# A nanobody against a plasmid stabilization protein

The surface this nanobody covers is made largely of loops. One long loop of the target offers aromatic and aliphatic side chains along with exposed backbone, short strands lie beside it, and a lysine-rich stretch near the C-terminus completes the site. The target is a plasmid stabilization protein from Bacillota, and the sequence shown may be a single domain of it.

Target sequence: MKYSVIRTDKFNDQLTDIILYINATFSKKEAIEYLDFLEIQINNLSEFLYIGVVPSYQPIAKQGYRALVCKQNIIFYKVNEEKKEIVLHIIVSSKKNYLYMI

Starting nanobody: QVQLQESGGGLVQPGGSLRLSCAASGDLSSFNNVGWYRQAPGHQRELVAVKDNEGGADYTESVKGRFTISRDNARKMVYLQMNSLKPEDTAVYYCNAVLVDFGEPDVDESDYWGQGTQVTVSS

Co-folded model of the target and the binder:
Amino acid sequence: MKYSVIRTDKFNDQLTDIILYINATFSKKEAIEYLDFLEIQINNLSEFLYIGVVPSYQPIAKQGYRALVCKQNIIFYKVNEEKKEIVLHIIVSSKKNYLYMI
Amino acid sequence: QVQLQESGGGLVQPGGSLRLSCAASGDLSSFNNVGWYRQAPGHQRELVAVKDNEGGADYTESVKGRFTISRDNARKMVYLQMNSLKPEDTAVYYCNAVLVDFGEPDVDESDYWGQGTQVTVSS
């Protein structure tokens, strides 16, 4: 059974910033390719709820976050079993002191 | 560097059972996720089962209720118990382990793969 995927406004804003950064720094082609890759990862997550890892950093893990590494970025998400939803809360660079951006 | 070695594949009749084993050369307990993938000729490699280090497990729909993934960190083993096997389960099965290092300032992911073990289900 597939869970619904919910994207928060914060997630959407952060994703937009990432895609604009790739487009400006590298190319439109690379931005489109990364977005396509990311959408495949998100779709896979709706089927495999626990494919993302429980972070070893306890303050984040204690909040119930799981992390899916998507190349240079990390999606932090929660599983809501009551509503049968996966909520994508945050997407941040794995290379930009991610702890200060959560 | 951790190496993964699968065993337990073979030829089996429909309805039969097999237990795949995957031996890790290093500390399995540090891995966030372990899993089994499979690839049939002419198809993409697909996830079959995944298990985290806290008791969570997921399975692709076609194997739910028939396959069970388990991990024994003390023995450095990952298992896939496959029951009620069907011809469509015929594939090379690969063991996978994922280490995500939540370090500072960066997060690093490492994926480890075995070389695969053939499972053939035919009458």

Residues are numbered sequentially along each chain, not by an antibody scheme. Every structure here is modelled, and every verdict on binding comes from a computed assessment of the interface, not a measurement. Each mutant is made from, and compared with, the best design so far, which we call the reference. All mutations are in the nanobody.

## The target's loops around I51 and N97

Q: What does N33A do in CDR1?

A: The mutant is far less likely to bind, by the model. In the reference, N33 hydrogen bonds to the backbone of target Y50 and I51. Alanine has no side-chain group that can do this, and the mutant finds no reliable pose, so there are no new contacts to inspect. The asparagine plausibly helps fix CDR1 against the target loop, and it stays.

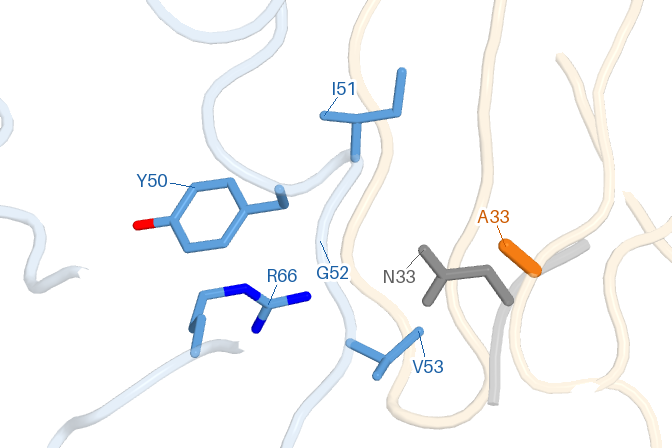
N33A beside target Y50, I51, G52, V53 and R66, with the old side chain gray, the new one orange and the target's residues blue. Each close-up shows one of several predicted models, with close polar atoms joined by dashes; the description keeps to bonds found in a majority of the models.

Q: How does P105D fare in CDR3?

A: It is predicted to be beneficial. The proline rests against target N97, whereas the aspartate forms a backbone-to-backbone hydrogen bond with that residue. Elsewhere, binder D58 picks up packing on target L49, while binder F102 loses its backbone bond to target Y98 and binder E104 leaves target L99.

Proline has no backbone NH and restricts the shape of a loop, so the gain may owe more to removing the ring than to adding a charge. P105D joins the reference.

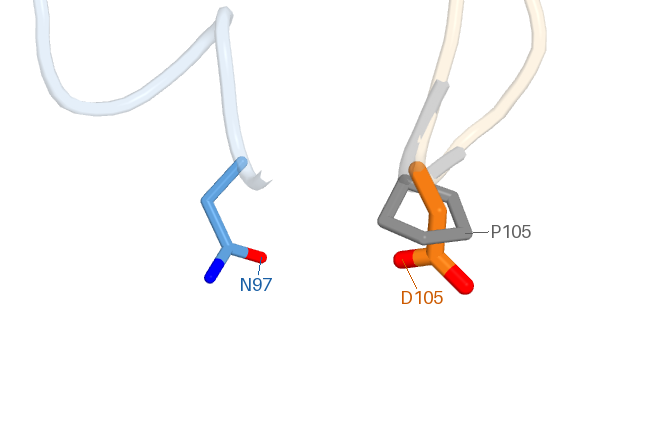
P105D next to target N97.

## Around target Y50 and V53

Q: What comes of G56S in CDR2?

A: Predicted affinity is about the same. The glycine only grazes target Y50, and the serine packs against it. A new contact need not be a useful one: this small addition may be offset by the loss of glycine's flexibility. The mutation is not kept.

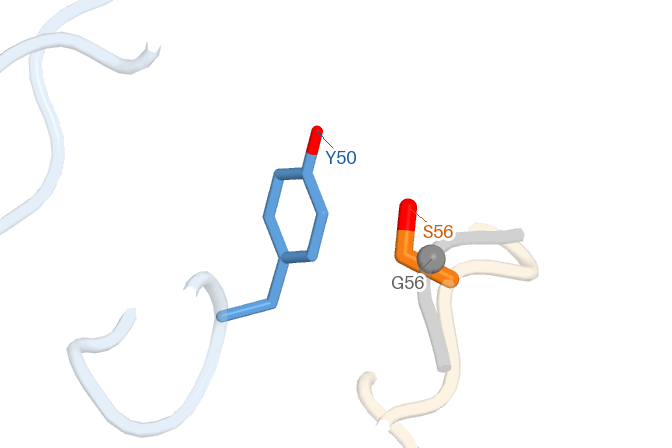
G56S alongside target Y50.

Q: What happens when N32V in CDR1 is combined with A57K in CDR2?

A: The pair makes a poorer predicted binder. N32 packs on target V53 and hydrogen bonds to the backbone of target V54, and valine keeps only the packing. Position 57 hardly reaches target Y50 as either alanine or lysine, and binder D58 stops packing on that tyrosine. The missing hydrogen bond is a reasonable suspect, but neither mutation is tested alone, so the cost cannot be assigned. Both are dropped.

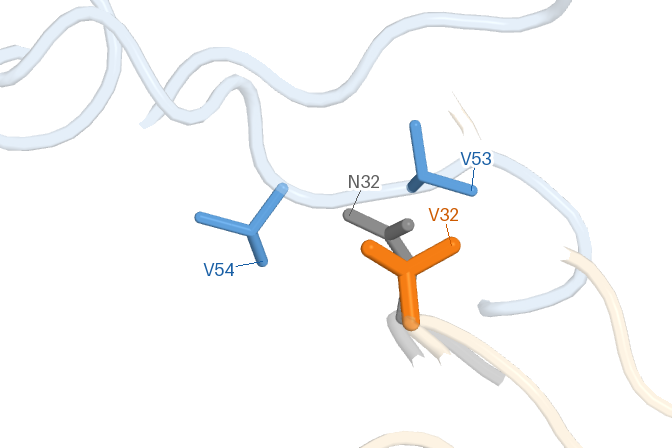
N32V with target V53 and V54.

Q: What is the effect of V50D in CDR2?

A: It is predicted to be strongly deleterious. The valine packs against target I51, while the aspartate mutant has no dependable docked structure. Putting a carboxylate against a hydrophobic side chain can be costly, and this reference already has another close by, at binder D52. That combination may be the difficulty, though without a pose it remains a guess. V50 stays.

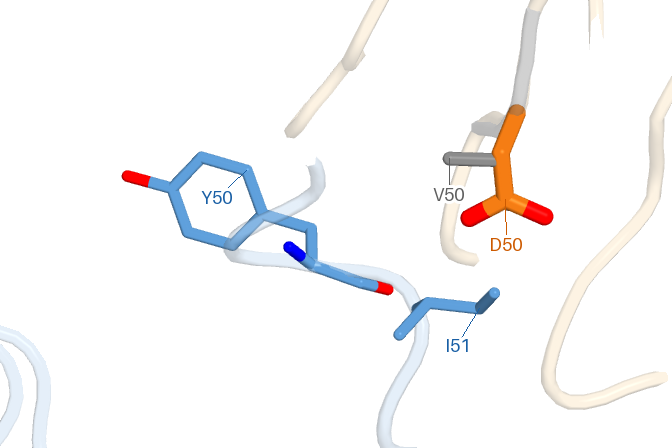
V50D, with the mutant laid onto the earlier design's pose, near target Y50 and I51.

Q: How do D52N and G56K, both in CDR2, do together?

A: This mutant is more likely to bind, by the model. D52 forms a salt bridge with target R66, whereas N52 hydrogen bonds to the backbone of target Y50. Binder E54 takes over the salt bridge, so the arginine still has a partner. K56 packs on target Y50, which the glycine scarcely reaches.

The neighbors adjust too. Binder V50 now packs on target F48 and binder T60 hydrogen bonds to target E47, while binder D58 loses its packing on Y50 and binder G103 its backbone bond to target Y98.

An amide can donate a hydrogen bond where a carboxylate cannot, and lysine's long chain can lie along an aromatic ring. Either could help, and the two are not tested separately. Both enter the reference.

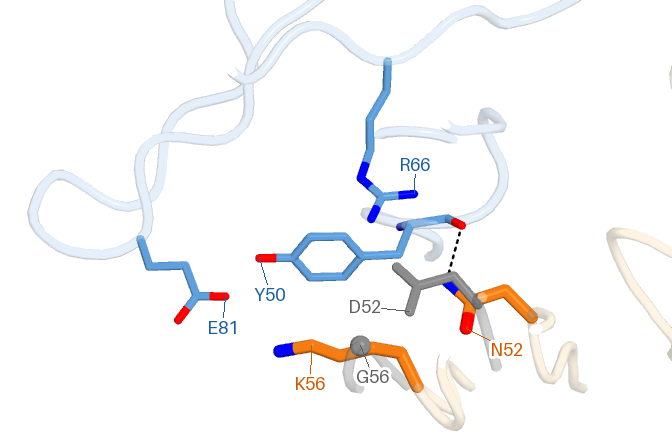
D52N and G56K with target Y50, R66 and E81.

## From target K95 across to Y50 and V69

Q: What happens if D105P puts the proline back into CDR3?

A: Predicted affinity is lower. The backbone hydrogen bond to target N97 disappears, and the proline packs on target K96 instead. Binder D106 gains a hydrogen bond to the K96 backbone, apparently too little to compensate. Aspartate now outperforms proline in two backgrounds, which supports the idea that backbone pairing matters here. D105 remains.

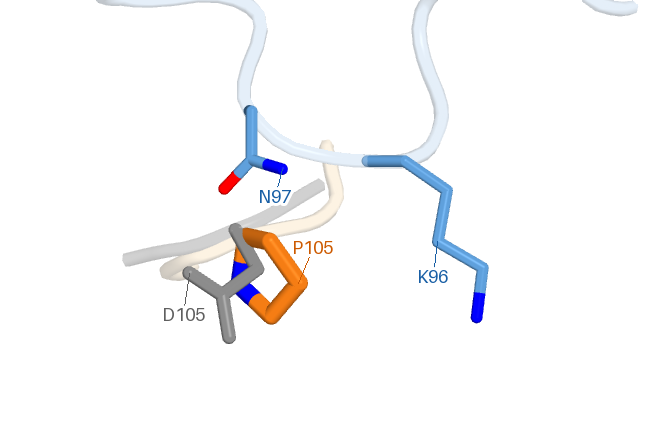
D105P beside target K96 and N97.

Q: What does D108I do, a little further along CDR3?

A: The model treats it as neutral. D108 forms a salt bridge with target K95, and the isoleucine has no consistent contact with the target. Salt bridges exposed to water often contribute little, because both charges are well solvated when apart, and this may be such a case. The reference is unchanged.

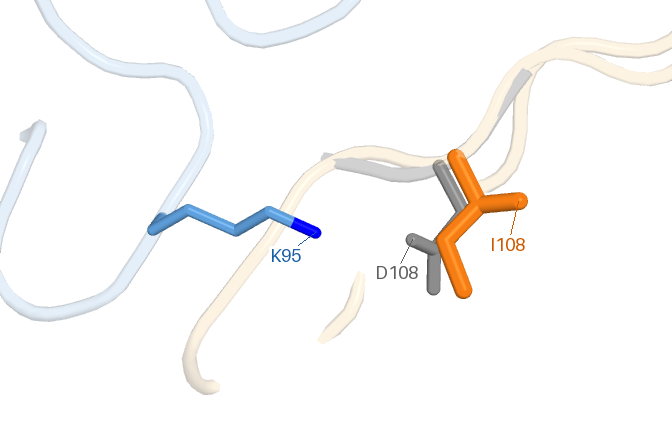
D108I near target K95.

Q: And D58S, back in CDR2?

A: The mutant is about as likely to bind, by the model. D58 packs on target F48 and hydrogen bonds to the backbone of target L49 and Y50. Serine retains the packing alone. The contacts do not explain why losing those bonds costs so little, although other binder residues do hold the same loop. D58 stays in the reference.

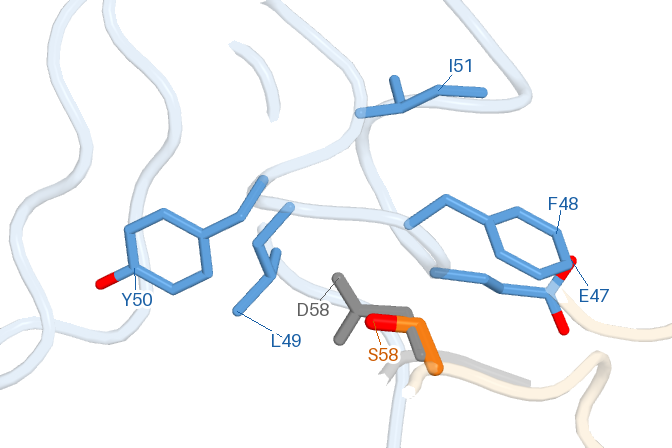
D58S with target E47, F48, L49, Y50 and I51.

Q: How does the charge reversal E109R fare in CDR3?

A: The result is a better predicted binder. Glutamate packs on target V69, and arginine keeps that packing while adding a hydrogen bond to the V69 backbone. Its long aliphatic stem suits a valine neighbor, and its guanidinium tip can donate to a backbone carbonyl, which glutamate cannot. With no new salt bridge in sight, this added bond is the likeliest explanation. E109R is carried forward.

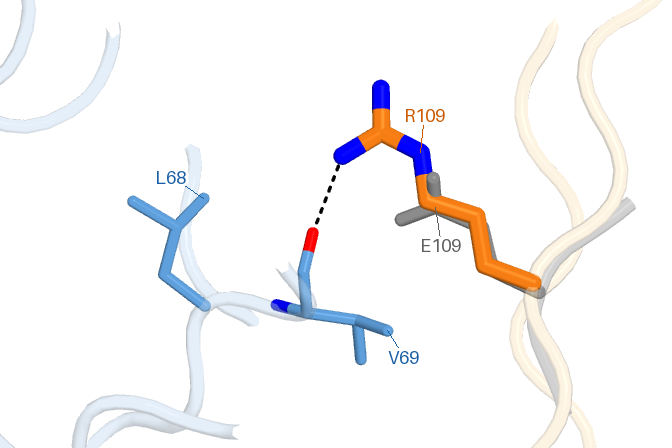
E109R against target L68 and V69.

Q: What follows from pairing D105N with R109G in CDR3?

A: Predicted affinity falls sharply. D105's backbone bond to target N97 is gone, and N105 only brushes target K96 through L99. Without a side chain, position 109 loses both its packing and its hydrogen bond at target V69, and makes a backbone bond to target S94 instead.

The changes spread widely. Binder E54 gains packing on target V54, and binder F102 on target A67 and F76. Meanwhile binder V50 leaves target I51, binder K56 leaves target Y50, and binder D58 loses its bond to target L49. This looks like a shift of the whole nanobody, but we cannot tell which mutation drives it. Neither is kept.

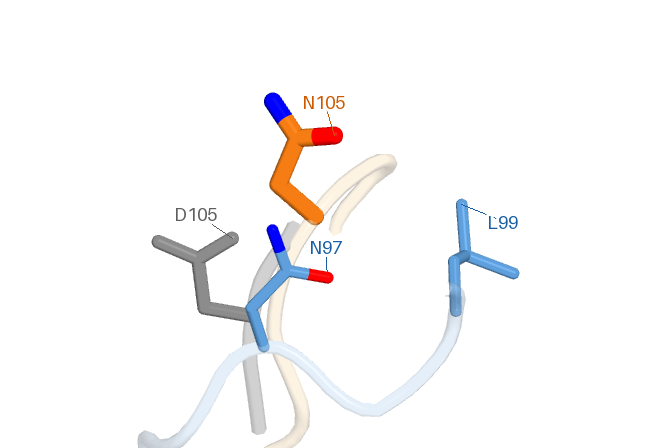
D105N near target N97 and L99, with the old binder laid onto the new pose.

Q: What about D108T in CDR3?

A: Predicted affinity hardly moves. The salt bridge to target K95 gives way to a glancing contact from threonine, and binder V100 gains packing on target V69. A small polar residue does about as well as the hydrophobic isoleucine, again suggesting that the charge is dispensable. The reference keeps D108.

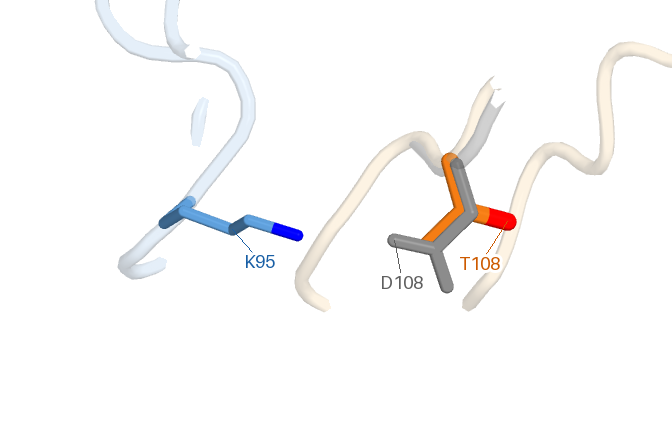
D108T beside target K95.

## Target I51 to V53

Q: What does N33D do in CDR1?

A: It is predicted to be deleterious. N33 hydrogen bonds to the backbone of target I51, while aspartate makes only faint contact with target Y50 and I51. Binder D58 also loses its bond to the Y50 backbone, and binder E61 its packing on target K2.

Aspartate has nearly the shape of asparagine but lacks the amide NH2. Since alanine also fares badly, the simplest inference is that this position needs a hydrogen bond donor. N33 is retained.

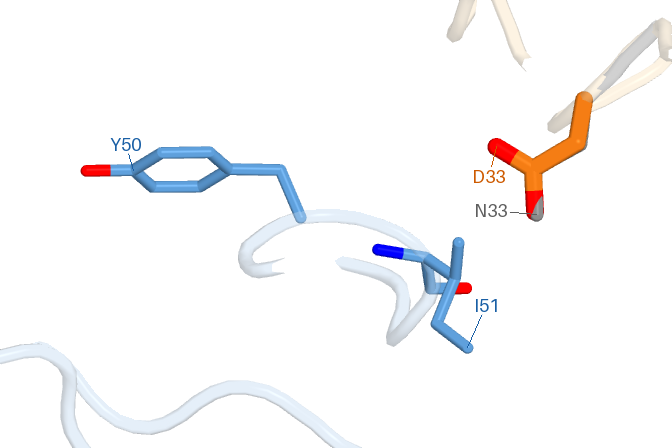
N33D next to target Y50 and I51.

Q: How does V100W fare in CDR3?

A: The mutant is a much poorer predicted binder. Valine packs on target V53, and tryptophan spreads across target G52, V53, L68 and V69. At the same time, binder F102 loses its packing on target P55 and S56. The indole probably takes more room than is available and displaces the phenylalanine, so touching more of the target does not mean fitting it better. V100 stays.

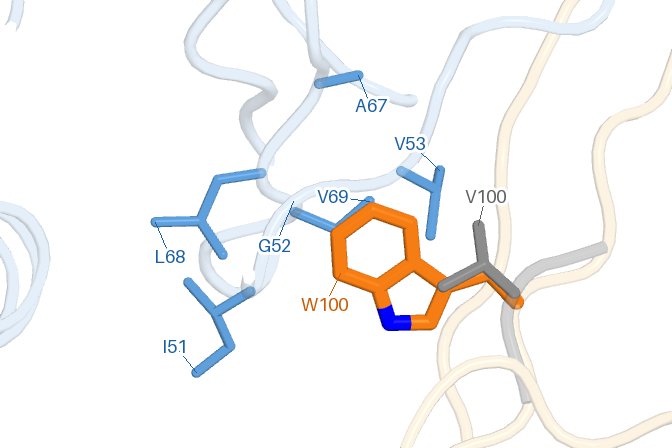
V100W among target I51, G52, V53, A67, L68 and V69.

## The surfaces at target K95 and F48

Q: What comes of D108Q in CDR3?

A: This mutation is predicted to be neutral. The salt bridge with target K95 is lost, and glutamine settles on no target partner. Isoleucine, threonine and glutamine all give the same answer, so this side chain appears to matter little. The reference stands.

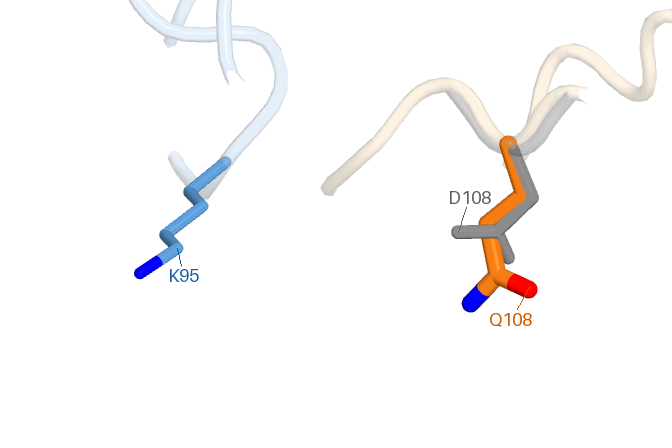
D108Q near target K95.

Q: What does V50D in CDR2 do on the present reference?

A: This time the model sees little change in the likelihood of binding. Valine packs on target F48 and I51, and aspartate does the same.

Since the earlier attempt, the reference has acquired D52N, G56K and E109R. A less acidic CDR2 may accommodate the new charge, or the added contacts may hold the pose in spite of it. The mutants do not separate these explanations, but they do show that one mutation's predicted effect can depend heavily on its background. V50 is kept.

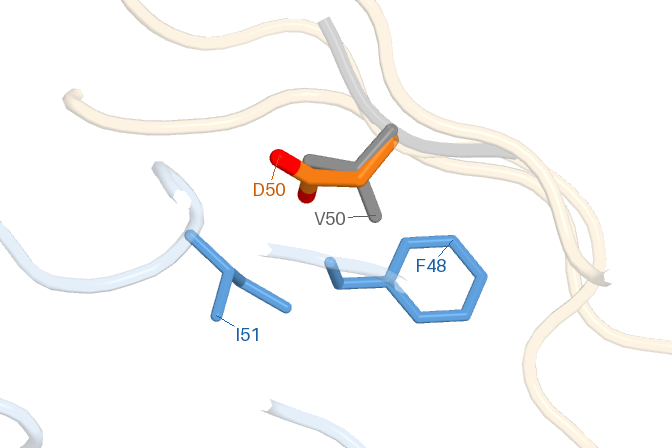
V50D against target F48 and I51.

Q: How does D106T fare in CDR3?

A: It is neither a better nor a poorer predicted binder. Aspartate and threonine both pack on target K95, and binder F102 gains packing on target Y98. D106 makes no salt bridge with the lysine, which may be why its charge is not missed. The mutation is not adopted.

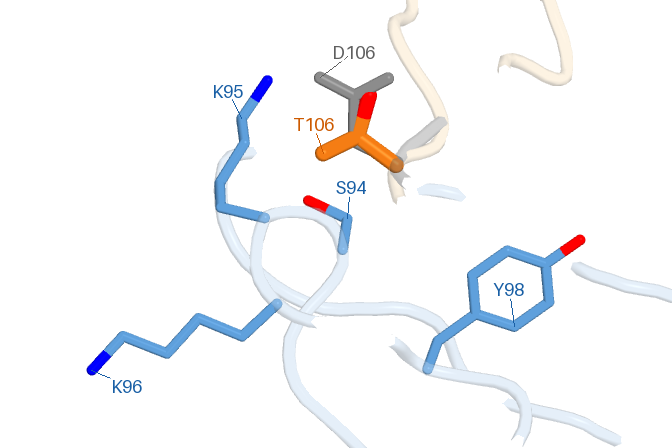
D106T with target S94, K95, K96 and Y98.

Q: And D106E at the same position?

A: Predicted affinity again stays level. Glutamate packs on target K95 just as aspartate does, and its longer reach yields no salt bridge. Modest changes of length or charge both seem tolerated here, and D106 remains.

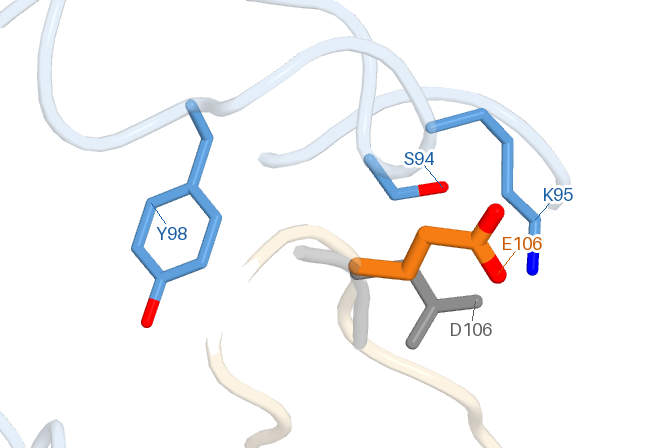
D106E with target S94, K95 and Y98.

## The whole interface

The best design carries D52N, G56K, P105D and E109R. It is a far better predicted binder than the starting nanobody, and its interface is modelled with confidence.

Final nanobody: QVQLQESGGGLVQPGGSLRLSCAASGDLSSFNNVGWYRQAPGHQRELVAVKNNEGKADYTESVKGRFTISRDNARKMVYLQMNSLKPEDTAVYYCNAVLVDFGEDDVDRSDYWGQGTQVTVSS

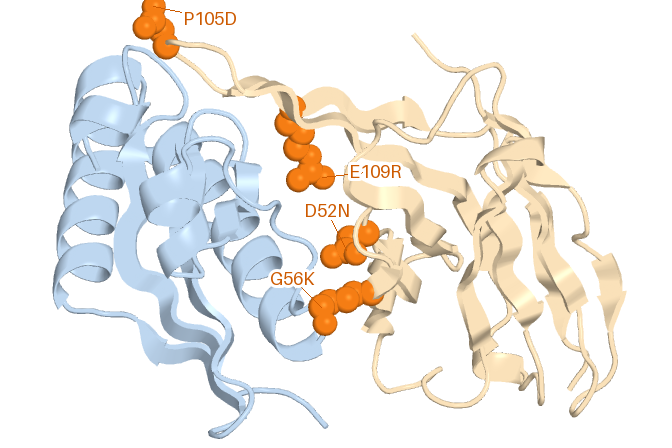
The final complex, with the target pale blue, the binder pale orange and the side chains that differ from the start as orange spheres.

What does this target want? The predictions favor a binder that hydrogen bonds to its exposed backbone. That means asparagine at binder position 33 for target I51, aspartate rather than proline at 105 for backbone pairing with target N97, and arginine at 109 to both cover and bond to target V69. In CDR2 they favor N52 and K56 as a pair at target Y50, with binder E54 meeting target R66.

They also favor a compact hydrophobic residue at binder position 100, leaving F102 room on target V53, P55 and S56. Valine is the safer choice at 50, since aspartate is tolerated in only one of two backgrounds. Binder L47 on target F48 and binder V107 on target I74 and Y98 are part of the modelled interface, but are untested. Positions 58, 106 and 108 accept the replacements tried, and the salt bridge to target K95 appears optional.

The predictions argue against removing the amide at 33, putting proline at 105 or crowding 100 with tryptophan. They also disfavor the combinations N32V with A57K and D105N with R109G.